# Nanobody substitutions against a bacterial DUF4143 protein

The target is a bacterial DUF4143 domain-containing protein.

Target sequence: MISRYGKTNEKILSPKKVYVADLGIKNLFTGFRDKGSSFENYVYTKIKNKDPHYIYENGIEIDFITSDKTIIEVKYNSDFNAKQKALFESFSENEKIIIKNIHDIEMLNN

Starting nanobody (the binder), numbered sequentially along the chain: QVQLQESGGGLVQAGGSLRLSCAASGSSISNKSAGWYRQAPGKEREFVAAILSRGGTSYADSVKGRFTISRDNAKNTVYLQMNSLKPEDTAVYYCAVGKYLSSEFDYWGQGTQVTVSS

Modelled complex:
């Protein structure tokens, strides 16, 4: 479960996002109808120990920001819309990673 | 607007070393992310190494401990030091630069061939 990125009130008062902590590879690629949501959860499992939060501003969401202020967006068979891209880019001092497929997971290796 | 020029590829025996360079022109890349990718014949392009705008690095598992990415901001250049080369490292190596670390970088070089003989 991750909270919204922000000051203490925003973290406490905003909805939490729920992720499965233990995800089988079968679930990731053969599971339910929503492979994009399953892939996002897989990325969460790779970064869960980096204290991730979600970004939410004016109805626009970005998937993760980690404790080192790296912003990570998961784009499985999808692209930014203009509003999301503008929000993403407004974080001009943050390192940014876009994960599009399973082969991109190694970009998260430190 | 940014143009990338790779150099340093060639033929080398297994166990040898090469240093690839990626010289950028047009604008500074010091505040951008950069990466190296490679593509062997009949294979999809794959991630090798990246250096983020603030200096964080990441590596593919297949090259970790053998390859080192670095940059020299004064020369507007990104490097890939490749040690303990193996025949499976044979590929065309591409440099890429962009605002973000992404397999869809804004700017790509033309590629340089690396061939590792056994």

All structures and outcomes here are computational predictions, and none has been confirmed by experiment.

## Y100L

Y100L ranks far worse than the starting design, our first baseline. In CDR3, the binder's Tyr100 lies against target Phe88, Glu89, Lys96 and Ile98 and hydrogen-bonds to Glu89. With leucine, the model cannot place the nanobody reliably. This patch probably needs the broad ring, its hydroxyl, or both.

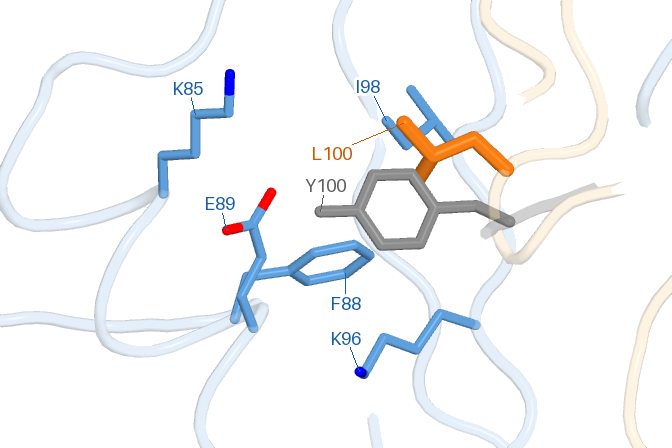
Y100L beside target Phe88, Glu89, Lys96 and Ile98, with the old side chain gray, the new one orange and target residues blue. Dashes in these pictures mark polar contacts in a single prediction; a bond that most other predictions lack is treated as absent in the text.

## L52R/L101E/S102Y

Predicted affinity is much lower with L52R/L101E/S102Y. In the baseline binder, Leu52 of CDR2 meets target Glu95, while in CDR3 Ser102 rests on target Ile98 and Leu101 covers target Ile97 and Met107. The variant has no dependable binding mode. A carboxylate at the hydrophobic site of Leu101 is a plausible cause, though the three effects cannot be separated.

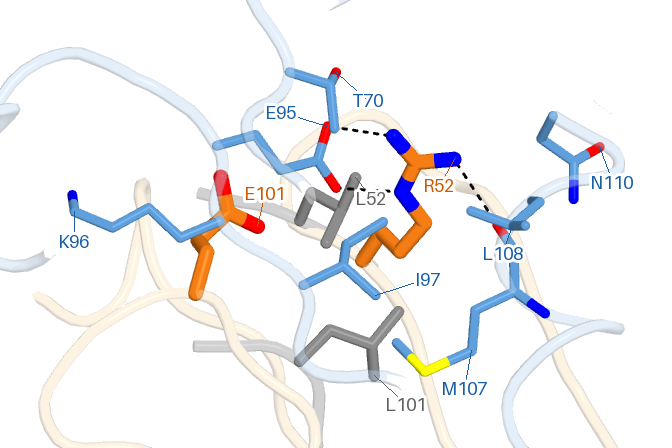
L52R and L101E near target Glu95, Lys96, Ile97 and Met107.

## S58A

S58A ranks about level with the baseline and is not kept. This CDR2 position loses its hydrogen bond to the backbone of target Met107 but still touches that residue, and binder Gly56 gains a backbone bond to target Glu95. The serine hydroxyl appears dispensable.

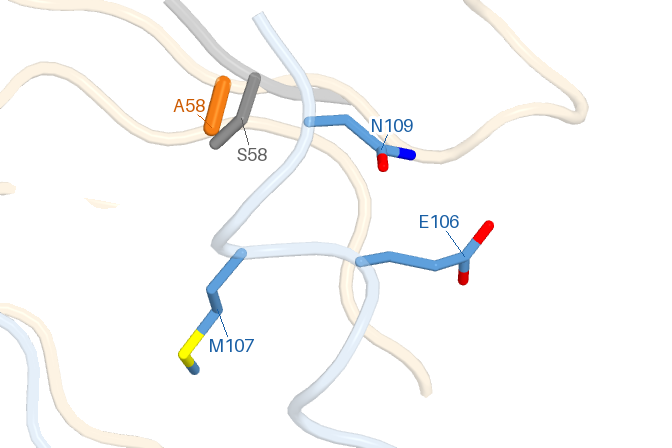
S58A with target Glu106, Met107 and Asn109.

## S58I

S58I ranks better and becomes the baseline. Isoleucine also gives up the hydrogen bond, but it reaches target Asn109 as well as Met107, and the binder's framework Glu44 now meets target His103. The added nonpolar surface probably fits this spot well.

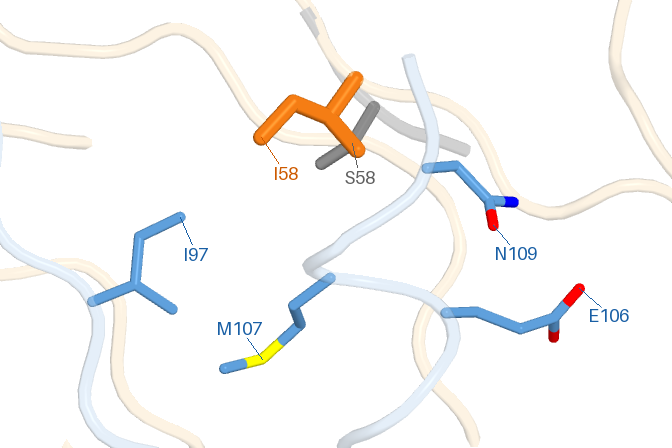
S58I among target Ile97, Met107 and Asn109.

## E104W

E104W is expected to hurt. The binder's Glu104, in CDR3, forms a salt bridge with target Lys100, though it also sits near the like-charged target Asp79. Tryptophan spreads over target Lys75, Asp79, Phe80, Ile98 and Lys100, but the wider contact apparently fails to repay the lost charge pair. Binder Lys64 also loses a hydrogen bond to the backbone of target Asn110.

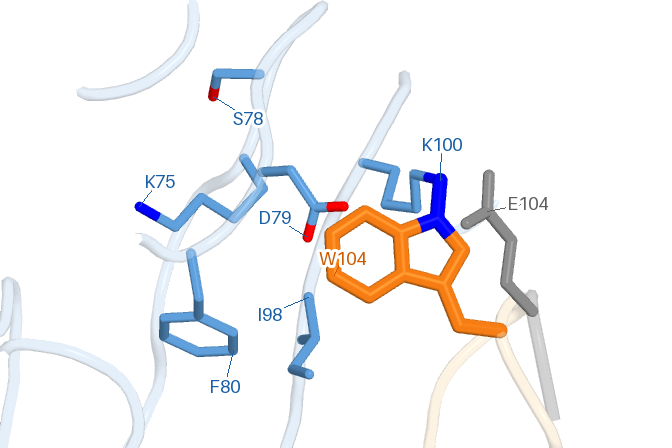
E104W with target Lys75, Asp79, Phe80, Ile98 and Lys100.

## R54Y/I58S

The R54Y/I58S variant ranks worse. In CDR2, tyrosine lies along the target loop from Ser92 to Glu95 and hydrogen-bonds to the Ser92 backbone, but lacks the arginine's salt bridge to Glu93. Restoring binder Ser58 undoes the earlier gain, which could explain the decline without any cost from tyrosine.

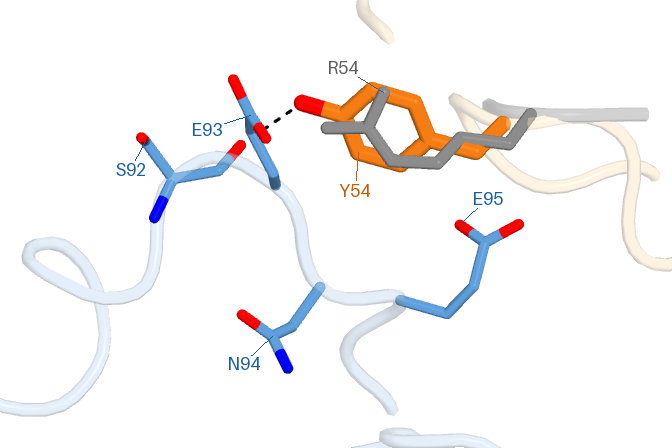
R54Y along target Ser92, Glu93, Asn94 and Glu95.

## R54N/G55F/L101I

R54N/G55F/L101I has much lower predicted affinity. Binder Ile101 retains the leucine's backbone hydrogen bonds to target Lys96 and Ile98 and its contacts with Ile97 and Met107. The visible losses are mainly in the binder's CDR2: Asn54 gives up target Glu93 and only grazes Glu95, Phe55 finds no consistent partner, and Ser53 loses its backbone bond to Glu95. I suspect this loop, though no substitution is isolated.

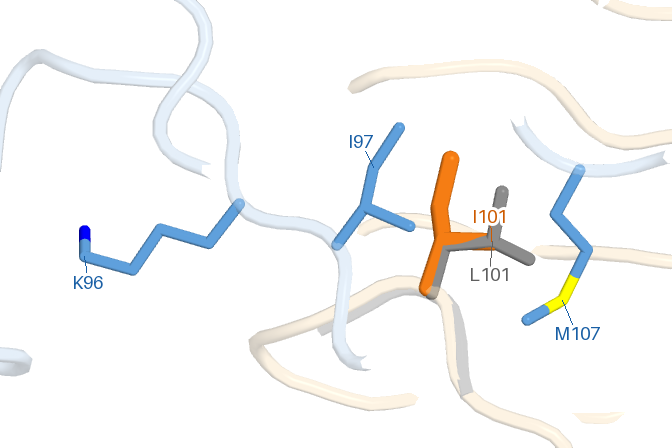
L101I against target Lys96, Ile97 and Met107.

## Y100I/S102K/E104I

Y100I/S102K/E104I ranks far worse, and its position on the target is uncertain. The binder loses both the Tyr100 ring and the salt bridge to target Lys100, while gaining a positive charge near that lysine. Given Y100L, removing the tyrosine may be enough to account for this.

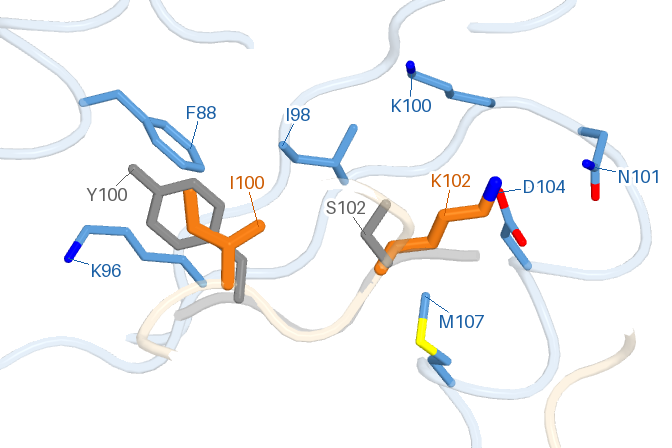
Y100I and S102K near target Phe88, Lys96, Ile98 and Lys100.

## S103A

Predicted affinity is essentially unchanged by S103A, so the baseline keeps serine. This CDR3 residue hydrogen-bonds to the target's Asp104, whereas alanine only brushes that residue and Met107. The bond seems to contribute little, perhaps because water can replace it.

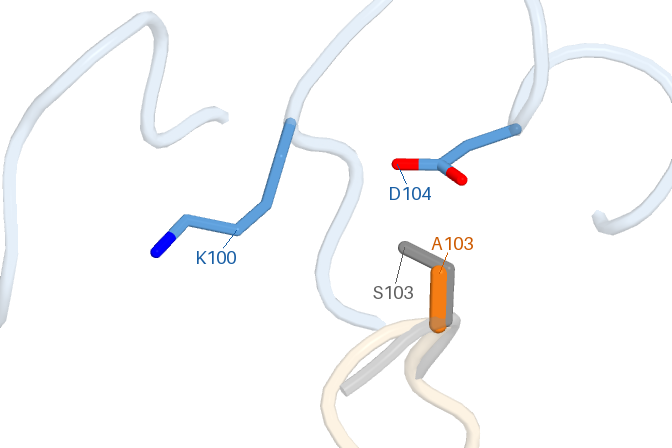
S103A beside target Lys100 and Asp104.

## R54K/K99M

R54K/K99M ranks below the baseline. Binder Lys54 preserves the salt bridge to target Glu93 but loses the hydrogen bond to its backbone. In CDR3, binder Lys99 pairs with target Glu89, and the uncharged methionine makes no lasting contact. Either loss could matter.

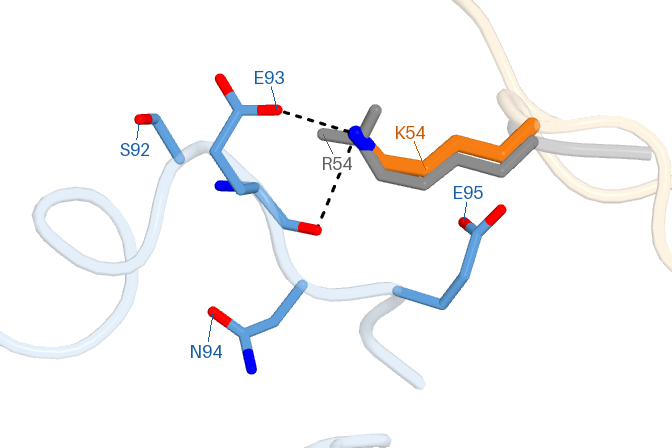
R54K near target Ser92, Glu93, Asn94 and Glu95.

## I58H/S102R/S103R

Together, I58H/S102R/S103R are expected to hurt. Binder His58 adds hydrogen bonds to the backbones of target Met107 and Asn109, but binder Ser53 loses its bonds to target Glu95. Neither new arginine finds a salt bridge: Arg102 leans on target Ile98, and Arg103 only skims the surface, no longer bonding to target Asp104. Positive charge may be unwelcome so near target Lys100.

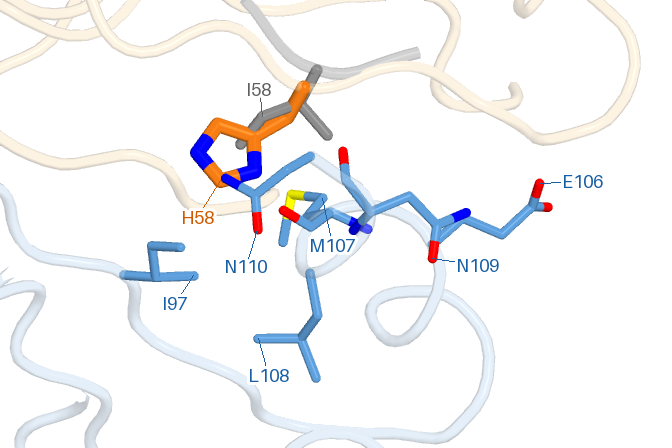
I58H with target Ile97, Met107, Asn109 and Asn110.

## I58L

I58L ranks far worse. Leucine contacts target Asn110 in place of Met107 and Asn109, and binder Tyr59 loses its backbone hydrogen bond to Asn109. Since the two side chains are isomers, shape is the likely explanation: branching next to the backbone may let isoleucine fit where leucine disturbs the contact with the target's C-terminus.

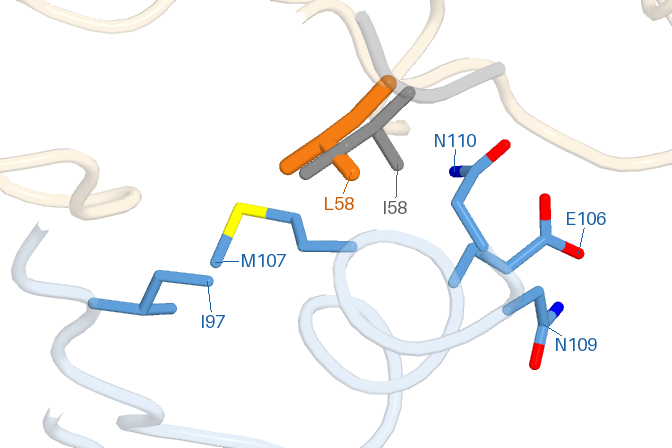
I58L near target Met107, Asn109 and Asn110.

## S102D/E104D

Predicted affinity is higher with S102D/E104D, and both substitutions enter the baseline. Binder Ser102 has little contact in the previous baseline, whereas aspartate rests against target Ile98 and adds a salt bridge to Lys100. The binder's shorter Asp104 keeps its own bridge to that lysine and is no longer close to target Asp79. The extra charge pair and reduced repulsion may both contribute.

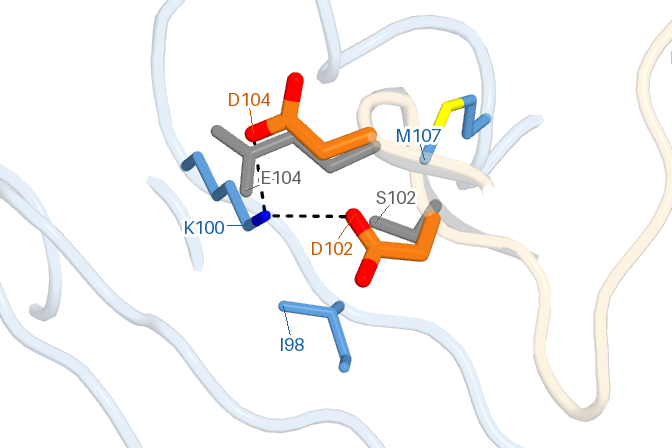
S102D and E104D with target Ile98, Lys100 and Met107.

## S33V/S53R/R54Q

S33V/S53R/R54Q ranks better and is carried forward whole. Binder Arg53 lies against target Glu95 and hydrogen-bonds to the backbones of Ser92 and Asn94. Binder Gln54 gives up the salt bridge to target Glu93 but keeps the hydrogen bonds to Glu93's backbone and to Glu95. In CDR1, Val33 is as peripheral as the serine was. Wider bonding to the target loop probably explains the gain, though the credit cannot be divided.

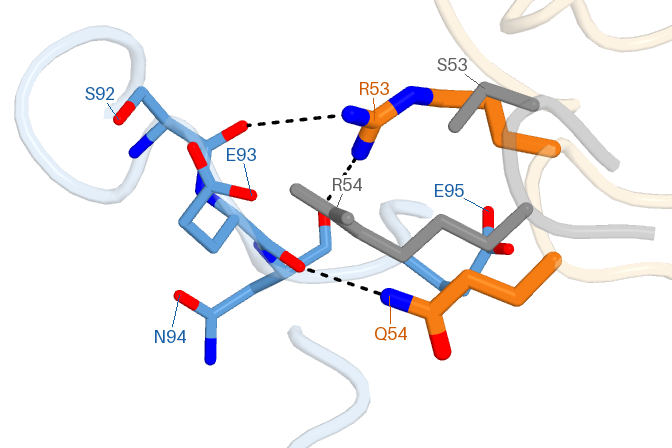
S53R and R54Q along target Ser92, Glu93, Asn94 and Glu95.

## L52Y/Y59I/D104N

L52Y/Y59I/D104N lowers predicted affinity. Binder Tyr52 still meets target Glu95, and binder Ile59 keeps the backbone bond to target Asn109, but the neutral Asn104 cannot form the salt bridge to target Lys100. Binder Arg53 gains a salt bridge to Glu95, although it and Gln54 fit less closely there. The lost charge at binder position 104 is a reasonable suspect, consistent with E104W.

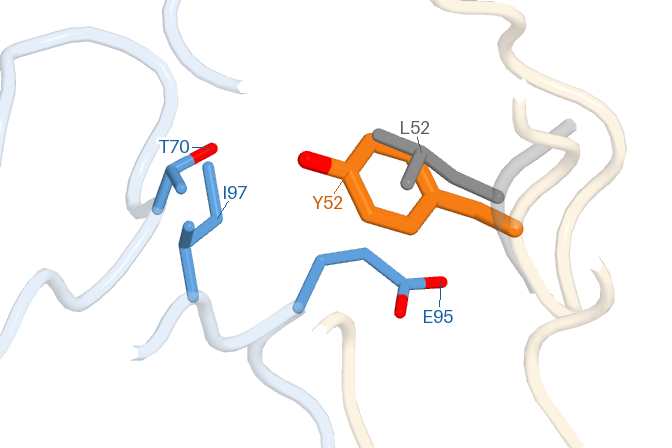
L52Y near target Thr70, Glu95 and Ile97.

## I58L/D102Y

I58L/D102Y is expected to hurt badly. Binder Leu58 makes only glancing contact with target Met107, Asn109 and Asn110. Binder Tyr102 touches target Ile98 and Lys100 but forfeits the salt bridge. Because I58L alone ranks far worse on an earlier baseline, the tyrosine's share is unclear.

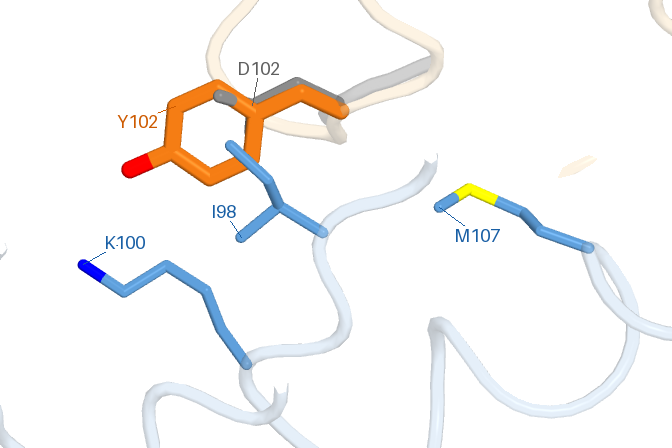
D102Y against target Ile98, Lys100 and Met107.

## The final design

The best design carries S33V/S53R/R54Q/S58I/S102D/E104D. It ranks far better than the start, and its interface is predicted with confidence.

Final sequence: QVQLQESGGGLVQAGGSLRLSCAASGSSISNKVAGWYRQAPGKEREFVAAILRQGGTIYADSVKGRFTISRDNAKNTVYLQMNSLKPEDTAVYYCAVGKYLDSDFDYWGQGTQVTVSS

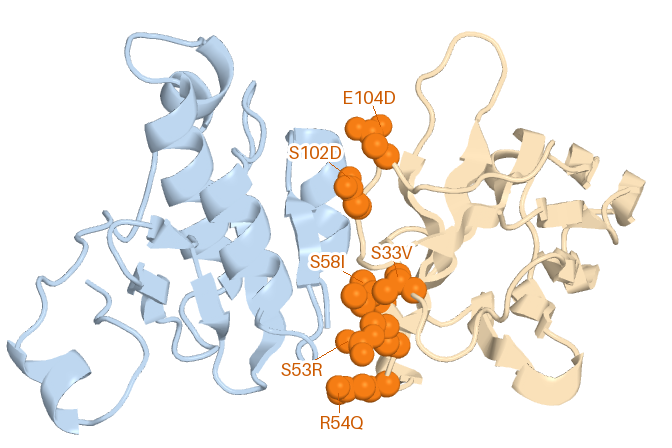
The whole final complex, with the target pale blue, the binder pale orange and side chains that differ from the start as orange spheres.

## What the predictions favor

The predictions favor a CDR3 anchored on the target strand from Lys96 to Ile98. Binder Tyr100 supplies a ring and hydroxyl beside target Phe88 and Glu89, and both variants with an aliphatic replacement lose a reliable placement. Binder Leu101 pairs with the strand's backbone and offers a hydrophobic side chain to target Ile97 and Met107.

Around this anchor, complementary charges are preferred: aspartates at binder positions 102 and 104 for target Lys100, and binder Lys99 for target Glu89. Every variant that removes one of these charge pairs or puts a positive residue at 102 ranks worse, although most carry other changes too. Binder position 103 tolerates serine or alanine.

In CDR2, the favored pair is Arg53 and Gln54, whose long polar side chains reach the backbone of the target's Ser92 to Glu95 loop; a salt bridge to Glu93 appears optional. At binder position 58, facing target Met107 and Asn109, isoleucine ranks best, serine and alanine are tolerated, and leucine is to be avoided. Added bulk or hydrogen bonds do not by themselves ensure higher predicted affinity, and matching shape and charge appears to matter more.